# Design review: an antibody Fv against the phage T4 12.4 kDa protein

The target was the uncharacterized 12.4 kDa protein in the nrdA-td intergenic region of Enterobacteria phage T4.

Target sequence: MTNYSSVGRLCRVVNKYKSDFDVNIHRGTFWGNYVGKDAGSREAAIELFKKDFIRRIKSGEITKAHLEPLRGMRLGCTCKPKPCHGDIIAHIVNRLFKDDFQVEDLCN

Starting Fv, numbered sequentially along each chain: VH: QVQLVQSGAEVKKPGASVKVSCKAFGYVSTFDGIHWVRQAPGQGLEWVGWIIPADGRTKYAQKFQGRVTMTRDTSISTAYMELSRLRSDDTAVYYCARFRAFSTVGGFDVWGQGTMVTVSS VL: DIQMTQSPSSVSASVGDRVTIACRASQDIEKELNWYQQRPGKAPQLLIYAADKLHSGVPSRFSGSGSGTDFTLTINSLQPEDFATYYCQQDDSDPWTFGGGTKLEIK

Predicted structure:
């Protein structure tokens, strides 16, 4: 479908102040980083988020059906070009919807 | 059109509990936050907390922690806020409001009509 | 908690006037600032999000500006329907907090 512009496009993070975006990943939605709230650094907050996000996927709290709407989407954050928890979401979405990848293949 | 419709006004005595409902009509994603905001008569707006319908996660403002419980029933597109051990200073209009996930719009773009809760002896 | 301070608490103005309302956050919130209009007896309505983005259906006489800690709502050429209470609100950090409100009254 030629007007389905997200075909073949990767999920990715953009700075919502500087670019159009599709999905709000801030607090107050399903996609917020709640476990990293009080971490001592940006890197620590992202690592806590990664561990929790993978745990929730492996446990079934977050299903492939929850993640599928993110395929090809621009995740809006305030952080870019700095790293953010959206990078973890985008990476996992892009991997989970490849043909031979399984939830069990996720590494913490 | 998206609409949030809340349950009717309540009159309660101190010490009682109240449960307010917020039913969504039209498209409201379960990934959106459903937030609760209250307004005492003649006063400003005060955030109570949120629930994420998709998984039921909640966050409450510290002053309500231990007295508020937010739940949802996704089969009828309805969120609930229950406030216990009511005091006279809980008298307020309680609003539900949506914070969108799949949109560029920030803030609360849709509000319920409000539910007046009156706590009096 | 991030405290949001609005000023003034009330303002009297005439139809056609330009009005500005200030909102200050107790810490840097980037552009995570929203503005709402509330008419008596009604729920608030979103005017501005992300400090300066006009919500759909809101007249272009409304505008927002600022980042960091200092924010402004401007109403150009005030209309009769604009007499209401205005609230700023931050959504940067839990708990989400509102300013105390600014009541805009007809002079």
């Amino acid at each position: 479908m030629t007007n389905y512009s997200s075909v073949g496009r990767l999920c990715r993070v953009v700075n919502k102040y500087k670019s159009d975006f599709d999905v709000n990943i801030h607090r107050g939605t399903f996609w917020g980083n709640y476990v990293g709230k009080d971490a001592g650094s940006r890197e620590a907050a992202i690592e806590l988020f990664k561990k929790d996000f993978i745990r929730r996927i492996k446990s079934g709290e977050i299903t492939k059906a929850h993640l599928e709407p993110l395929r090809g989407m621009r995740l809006g954050c305030t952080c870019k070009p700095k790293p953010c928890h959206g990078d973890i979401i985008a990476h996992i979405v892009n991997r989970l919807f490849k043909d031979d990848f399984q939830v069990e293949d996720l590494c913490n | 059109q998206v609409q949030l419709v809340q349950s009717g006004a309540e009159v309660k005595k101190p010490g009682a509990s109240v449960k307010v409902s917020c039913k969504a009509f039209g498209y409201v994603s379960t990934f959106d936050g459903i937030h609760w905001v209250r307004q005492a008569p003649g006063q400003g707006l005060e955030w109570v907390g949120w629930i994420i319908p998709a998984d039921g996660r909640t966050k409450y403002a510290q002053k309500f922690q231990g007295r508020v419980t937010m739940t949802r029933d996704t089969s009828i597109s309805t969120a609930y806020m229950e406030l216990s051990r009511l005091r006279s200073d809980d008298t307020a209009v309680y609003y539900c409001a949506r914070f969108r996930a799949f949109s560029t719009v920030g803030g609360f773009d849709v509000w319920g009509q409000g539910t007046m809760v009156t706590v009096s002896s | 908690d991030i405290q949001m301070t609005q000023s003034p608490s009330s303002v009297s103005a005439s139809v056609g006037d330009r009005v500005t309302i200030a909102c200050r956050a107790s810490q840097d919130i980037e552009k995570e600032l929203n503005w709402y209009q509330q008419r008596p007896g009604k729920a608030p309505q979103l005017l501005i999000y992300a400090a300066d983005k006009l919500h759909s259906g809101v007249p272009s006489r409304f505008s927002g500006s600022g980042s960091g800690t200092d924010f402004t709502l401007t109403i150009n050429s005030l209309q009769p329907e604009d007499f209401a209470t205005y609230y700023c609100q931050q959504d940067d950090s839990d708990p989400w907090t509102f300013g105390g409100g600014t009541k805009l009254e007809i002079k």

All structures and binding outcomes here were predicted from modelled interfaces, not measured.

## Round 1: VH A54L + VH F99Y + VL D94E

Per the model, VH A54L + VH F99Y + VL D94E moved binding neither up nor down, so the starting design remained the current lead. VH Leu54 kept alanine's contact with target Phe30 and reached His66, while the longer VL Glu94 formed a salt bridge with target Arg27, which aspartate had only grazed. VH Tyr99 stayed against target Gly28 and Thr29 but lost Asn24. Gains and losses may have cancelled.

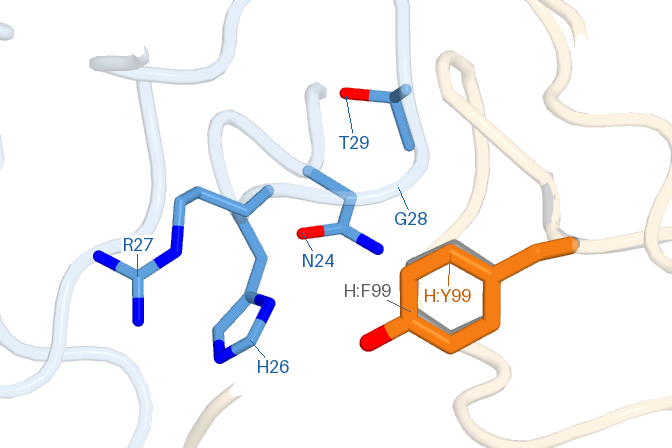
VH F99Y near target Asn24, Gly28 and Thr29, with the old side chain gray, the new one orange and target residues blue. In every panel, a dashed line is a polar contact in that particular model; only those that persist from model to model count as bonds in the text.

## Round 2: VH A101N + VH S103E

After VH A101N + VH S103E, the binder was predicted to hold the target far more loosely than the current lead did. Both positions kept their backbone hydrogen bonds, to target Asn24 and Asp22 respectively. VH Asn101 added a bond to the target Asn24 backbone but lost alanine's contact with Thr29. Between the replacements, VH Phe102 lost target Pro69 and Leu70, suggesting a disturbed loop.

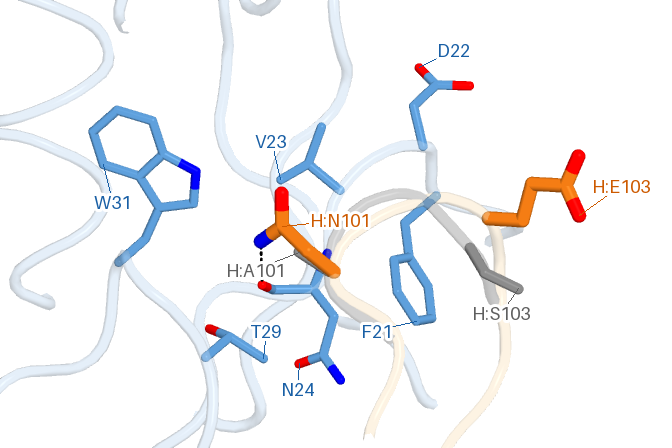
VH A101N + VH S103E near target Asp22, Asn24 and Thr29.

## Round 3: VH T104S

With VH T104S in the binder, predicted affinity rose, and this design became the current lead. Serine lay against target Phe21 as threonine had. Elsewhere, VH Phe102 gained contact with target Trp31, and VL Glu30 lost its hydrogen bond to target Thr78. Removing threonine's branching methyl may have let CDR-H3 settle more comfortably.

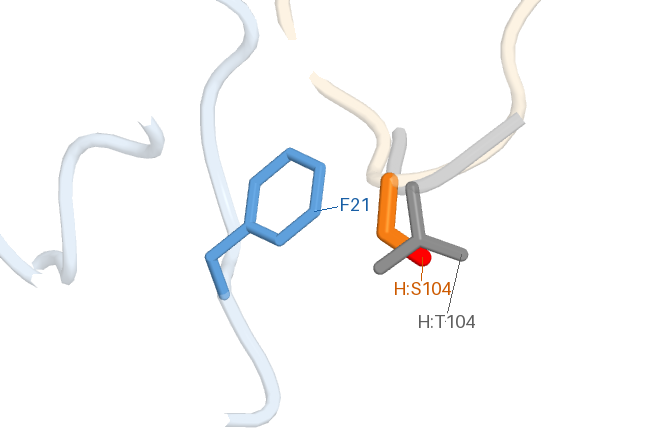
VH T104S beside target Phe21.

## Round 4: VH S104E

The binder bearing VH S104E performed like the current lead in the model, and serine stayed. Glutamate kept the contact with target Phe21 and hydrogen-bonded to its backbone, but brought a negative charge against target Asp20. Repulsion may have offset the new bond.

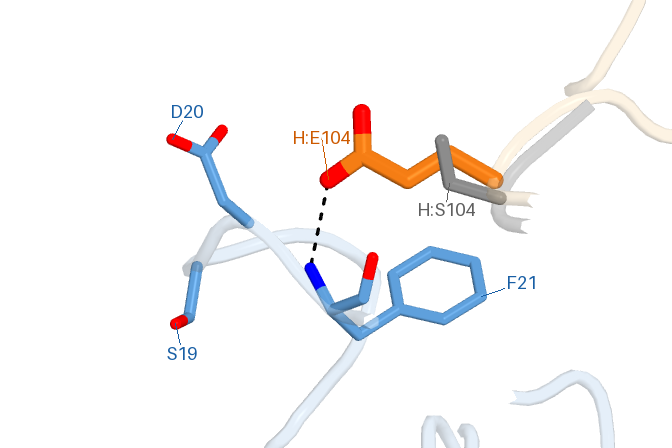
VH S104E near target Ser19, Asp20 and Phe21.

## Round 5: VH F102N

Modelled binding after VH F102N moved downward relative to the current lead. The phenyl ring had rested against a hydrophobic patch formed by target Val23, Trp31, Pro69 and Leu70. Asparagine retained only Trp31, to which it hydrogen-bonded. A small polar group apparently could not make up for the lost nonpolar coverage.

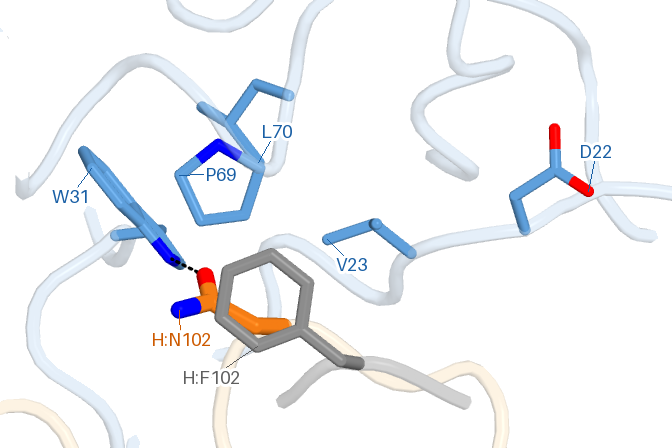
VH F102N among target Val23, Trp31, Pro69 and Leu70.

## Round 6: VH F31H + VL E30D

After VH F31H + VL E30D, the binder was predicted to hold on about as tightly as the current lead, and neither replacement was kept. VH His31 preserved phenylalanine's contacts with target Phe30, Trp31 and His66, adding a hydrogen bond to the His66 backbone. VL Asp30 still met target Tyr17. Exchanging ring for ring and acid for acid seemed to conserve the fit.

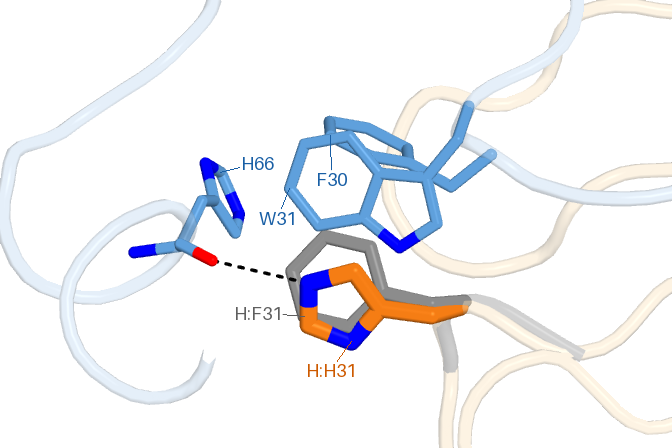
VH F31H near target Phe30, Trp31 and His66.

## Round 7: VH F102N + VH S104G

When VH F102N + VH S104G went into the binder, predicted affinity fell far below that of the current lead. VH Asn102 again bonded to target Trp31 while giving up Val23, Pro69 and Leu70. VH Gly104 exchanged contact with target Phe21 for a backbone hydrogen bond to Asp22. The drop exceeded that for VH F102N alone, suggesting that glycine carried its own cost.

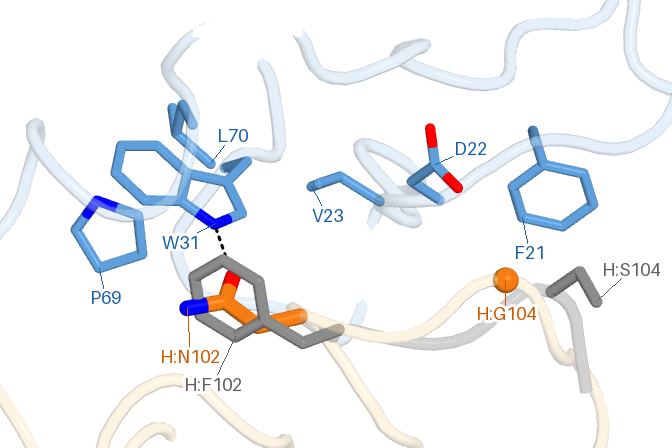
VH F102N + VH S104G near target Phe21, Asp22, Trp31 and Pro69.

## Round 8: VH F99L + VH A101Q

The binder bearing VH F99L + VH A101Q slightly outperformed the current lead in the model and took its place. VH Gln101 kept alanine's interactions and extended to target Val23 and Trp31. Its amide, both a donor and an acceptor, hydrogen-bonded to target Thr29 and the backbones of Asn24, Phe30 and Trp31.

Meanwhile, the smaller VH Leu99 lost target Asn24 and His26, and VH Phe102 lost target Trp31 and Leu70. The glutamine network plausibly outweighed these losses, although this round did not separate the replacements.

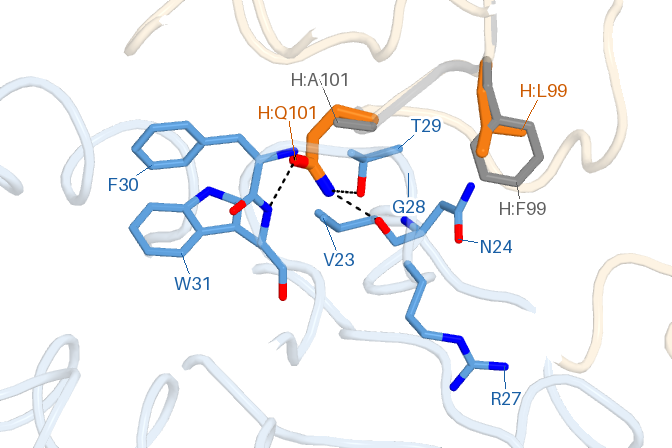
VH F99L + VH A101Q near target Asn24, Thr29, Phe30 and Trp31.

## Round 9: VH L99Y + VL D91E + VL D94E

Per the model, VH L99Y + VL D91E + VL D94E moved binding slightly upward, and all three entered the current lead. VH Tyr99 restored ring contacts with target Asn24 and His26 and hydrogen-bonded to Asn24. Where the aspartates had made only marginal contact, VL Glu91 bonded through its backbone to target His26, and VL Glu94 formed a salt bridge with target Arg27.

VH Tyr99 and VL Glu94 had brought no net predicted gain in round 1, so their value may have depended on the surrounding residues. No single replacement could be credited.

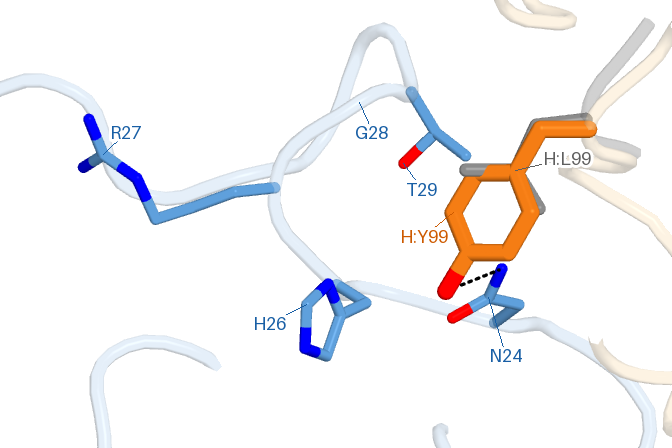
VH L99Y near target Asn24, His26, Gly28 and Thr29.

## Round 10: VH Q101N

After VH Q101N, the binder's predicted hold was far looser than the current lead's. Asparagine still bonded to target Asn24 and found the Trp31 side chain, but lost contact with Val23 and the bonds to Thr29 and the Phe30 and Trp31 backbones. The same amide, one methylene shorter, apparently could not span the site.

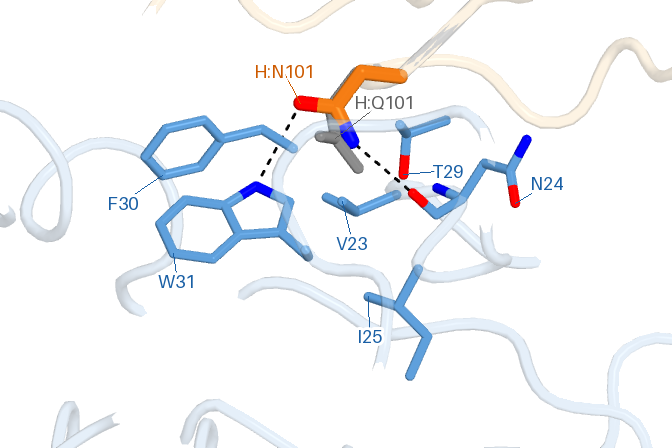
VH Q101N near target Val23, Asn24, Thr29, Phe30 and Trp31.

## Round 11: VH R57I

Putting VH R57I into the current lead lowered predicted affinity. Arginine had lain against target Tyr34, close to the like charge of target Arg56. Isoleucine removed that charge but scarcely reached Tyr34. The long side chain's contact with the aromatic ring was probably worth more than relief from repulsion.

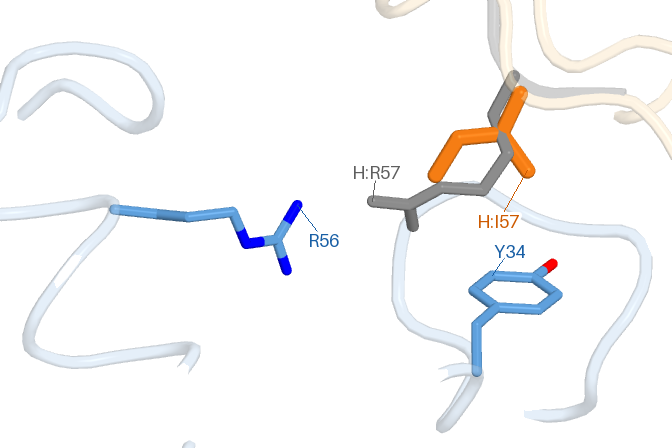
VH R57I near target Tyr34 and Arg56.

## Round 12: VH S104G

The binder bearing VH S104G underperformed the current lead by a wide margin in the model. Glycine only brushed target Phe21, where serine had made contact, and VL Glu32 lost its hydrogen bond to target Tyr17. Consistent with round 7, removing this side chain may have cost both local contact and loop rigidity.

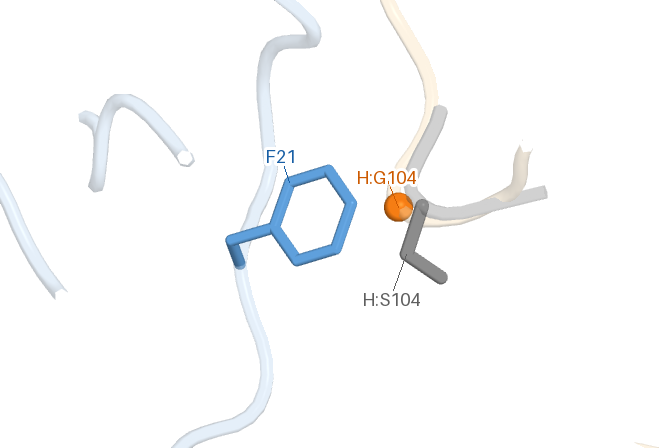
VH S104G beside target Phe21.

## Round 13: VH F102M + VL K31L + VL E32K

Computed binding after VH F102M + VL K31L + VL E32K moved sharply downward from the current lead. VH Met102 retained target Val23 and Pro69, and VL Leu31 retained target Tyr17. The charge reversal at VL 32, however, removed the salt bridge to target Lys16 and the hydrogen bond to Tyr17. That was a plausible cause, though it was not isolated, and VH Gln101 also lost part of its network.

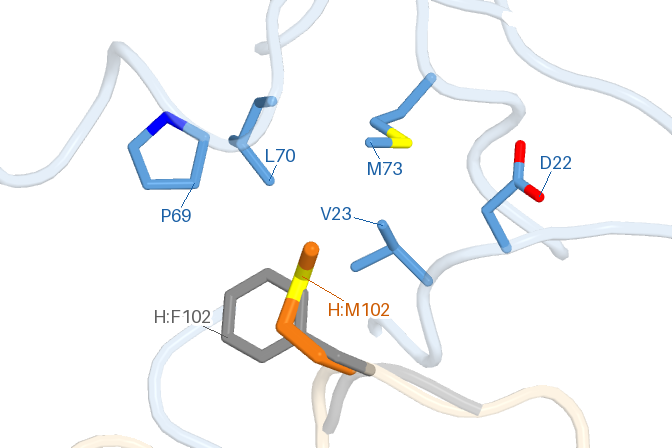
VH F102M near target Val23, Pro69 and Leu70.

## Round 14: VH A54V + VL K31V

After VH A54V + VL K31V, the binder was expected to hold the target more loosely than the current lead did. VH Val54 touched target Phe30 as alanine had. VL Val31 stayed against target Tyr17 but lost its backbone bond to it, while VL Glu30 lost its contact and VL Glu32 its hydrogen bond with the same tyrosine. A branched residue may have shifted CDR-L1, though neither replacement was tried alone.

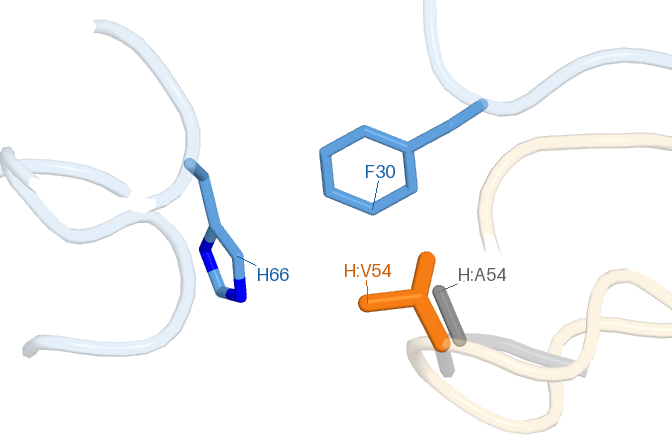
VH A54V near target Phe30 and His66.

## Round 15: VH Q101M

With VH Q101M in the binder, predicted affinity fell below the current lead's. Methionine filled the space among target Val23, Thr29, Phe30 and Trp31 and kept the backbone bond to Asn24, but made none of glutamine's side-chain hydrogen bonds. The milder loss than with asparagine suggested that reach mattered, with polar bonding adding to it.

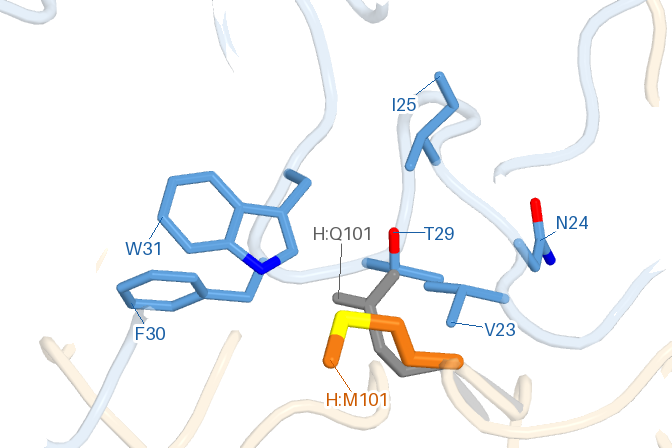
VH Q101M among target Val23, Thr29, Phe30 and Trp31.

## Round 16: VH D55Y + VL E30S + VL W96Q

The binder bearing VH D55Y + VL E30S + VL W96Q was predicted to fall far short of the current lead. VH Tyr55 reached target Glu61 but traded the salt bridge with Arg56 for a hydrogen bond. VL Ser30 lost the bond to target Thr78, and VL 96 remained peripheral. Backbone bonds from VH Phe31 to target Phe30 and from VH Gly33 to target Gly28 also disappeared, suggesting a wider shift that could not be assigned to one replacement.

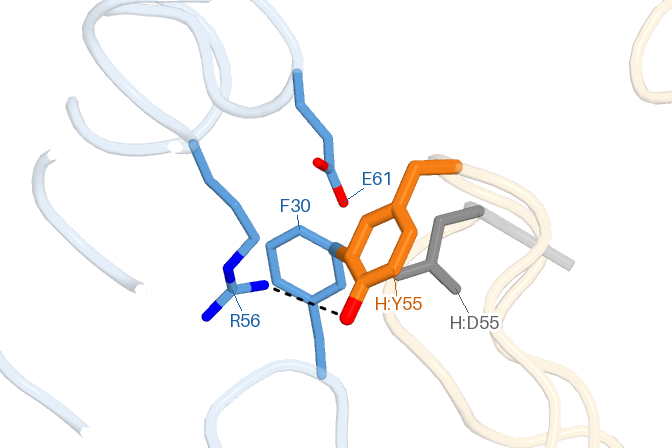
VH D55Y near target Phe30, Arg56 and Glu61.

## Round 17: VH Q101Y + VL K31W

Per the model, VH Q101Y + VL K31W sent binding steeply downward from the current lead. The complex could not be modelled reliably, so no new contacts were available to explain the result. Bulky rings may have fitted poorly where glutamine had met target Thr29 and Trp31, or where lysine had met target Tyr17.

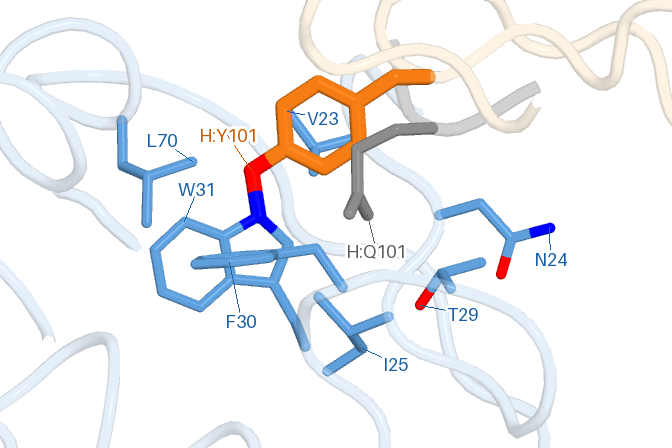
VH Q101Y with target Val23, Asn24, Thr29 and Trp31.

## Round 18: VH Q101N + VH S103E

After VH Q101N + VH S103E, the modelled hold on the target was far looser than the current lead's. VH Asn101 retained only its bonds to target Asn24, while VH Glu103 simply kept serine's backbone bond to target Asp22. The salt bridge from VL Glu32 to target Lys16 also broke. Given round 10, the shortened amide alone could have accounted for the drop.

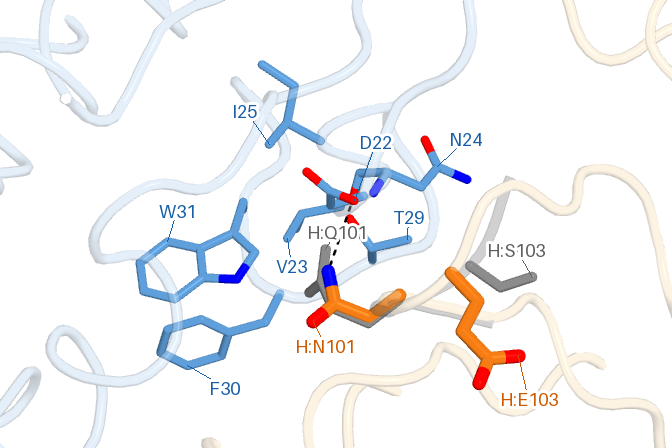
VH Q101N + VH S103E near target Asp22, Asn24, Thr29 and Trp31.

## Final design: VH F99Y + VH A101Q + VH T104S + VL D91E + VL D94E

The best design was the lead from round 9, which also carried replacements from rounds 3 and 8. It was predicted to bind far better than the starting Fv, and its interface was modelled with confidence.

Final sequence: VH: QVQLVQSGAEVKKPGASVKVSCKAFGYVSTFDGIHWVRQAPGQGLEWVGWIIPADGRTKYAQKFQGRVTMTRDTSISTAYMELSRLRSDDTAVYYCARYRQFSSVGGFDVWGQGTMVTVSS VL: DIQMTQSPSSVSASVGDRVTIACRASQDIEKELNWYQQRPGKAPQLLIYAADKLHSGVPSRFSGSGSGTDFTLTINSLQPEDFATYYCQQEDSEPWTFGGGTKLEIK

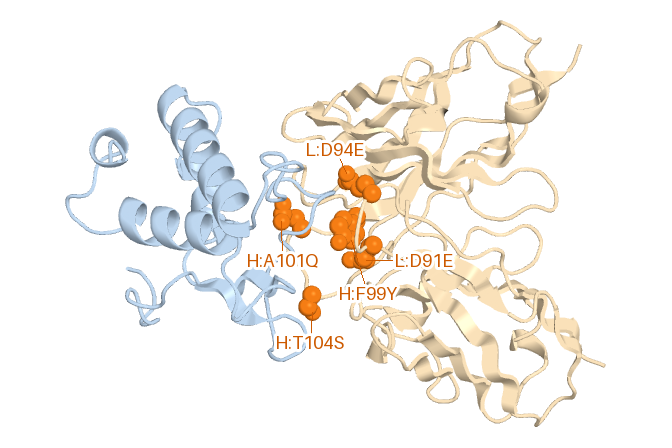
The whole final complex, with the target pale blue, the binder pale orange and side chains that differ from the start as orange spheres.

## What this target wants from a binder

The predictions favored a CDR-H3 that paired its backbone with target Asp22 and Asn24. VH 101 did best as glutamine, long enough to bond across to target Thr29, Phe30 and Trp31. VH 102 suited a hydrophobic side chain facing target Val23 and Pro69. Beside target Phe21, VH 104 favored serine over threonine and tolerated glutamate. VH Tyr99, VL Glu91 and VL Glu94 gave a slight predicted gain as a group, around target Asn24, His26 and Arg27.

On the flanks, the favored designs kept a ring at VH 31, VH Asp55 opposite target Arg56, and VH Arg57 against target Tyr34. They also kept VL Lys31 on target Tyr17 and VL Glu32 paired with target Lys16. Of these, only VH Arg57 was tested alone.

The predictions disfavored asparagine or methionine at VH 101, asparagine at VH 102, glycine at VH 104 and isoleucine at VH 57. Combinations that removed the flanking salt bridges, disturbed the bonds to target Tyr17, or placed large aromatics at both VH 101 and VL 31 also lowered predicted binding.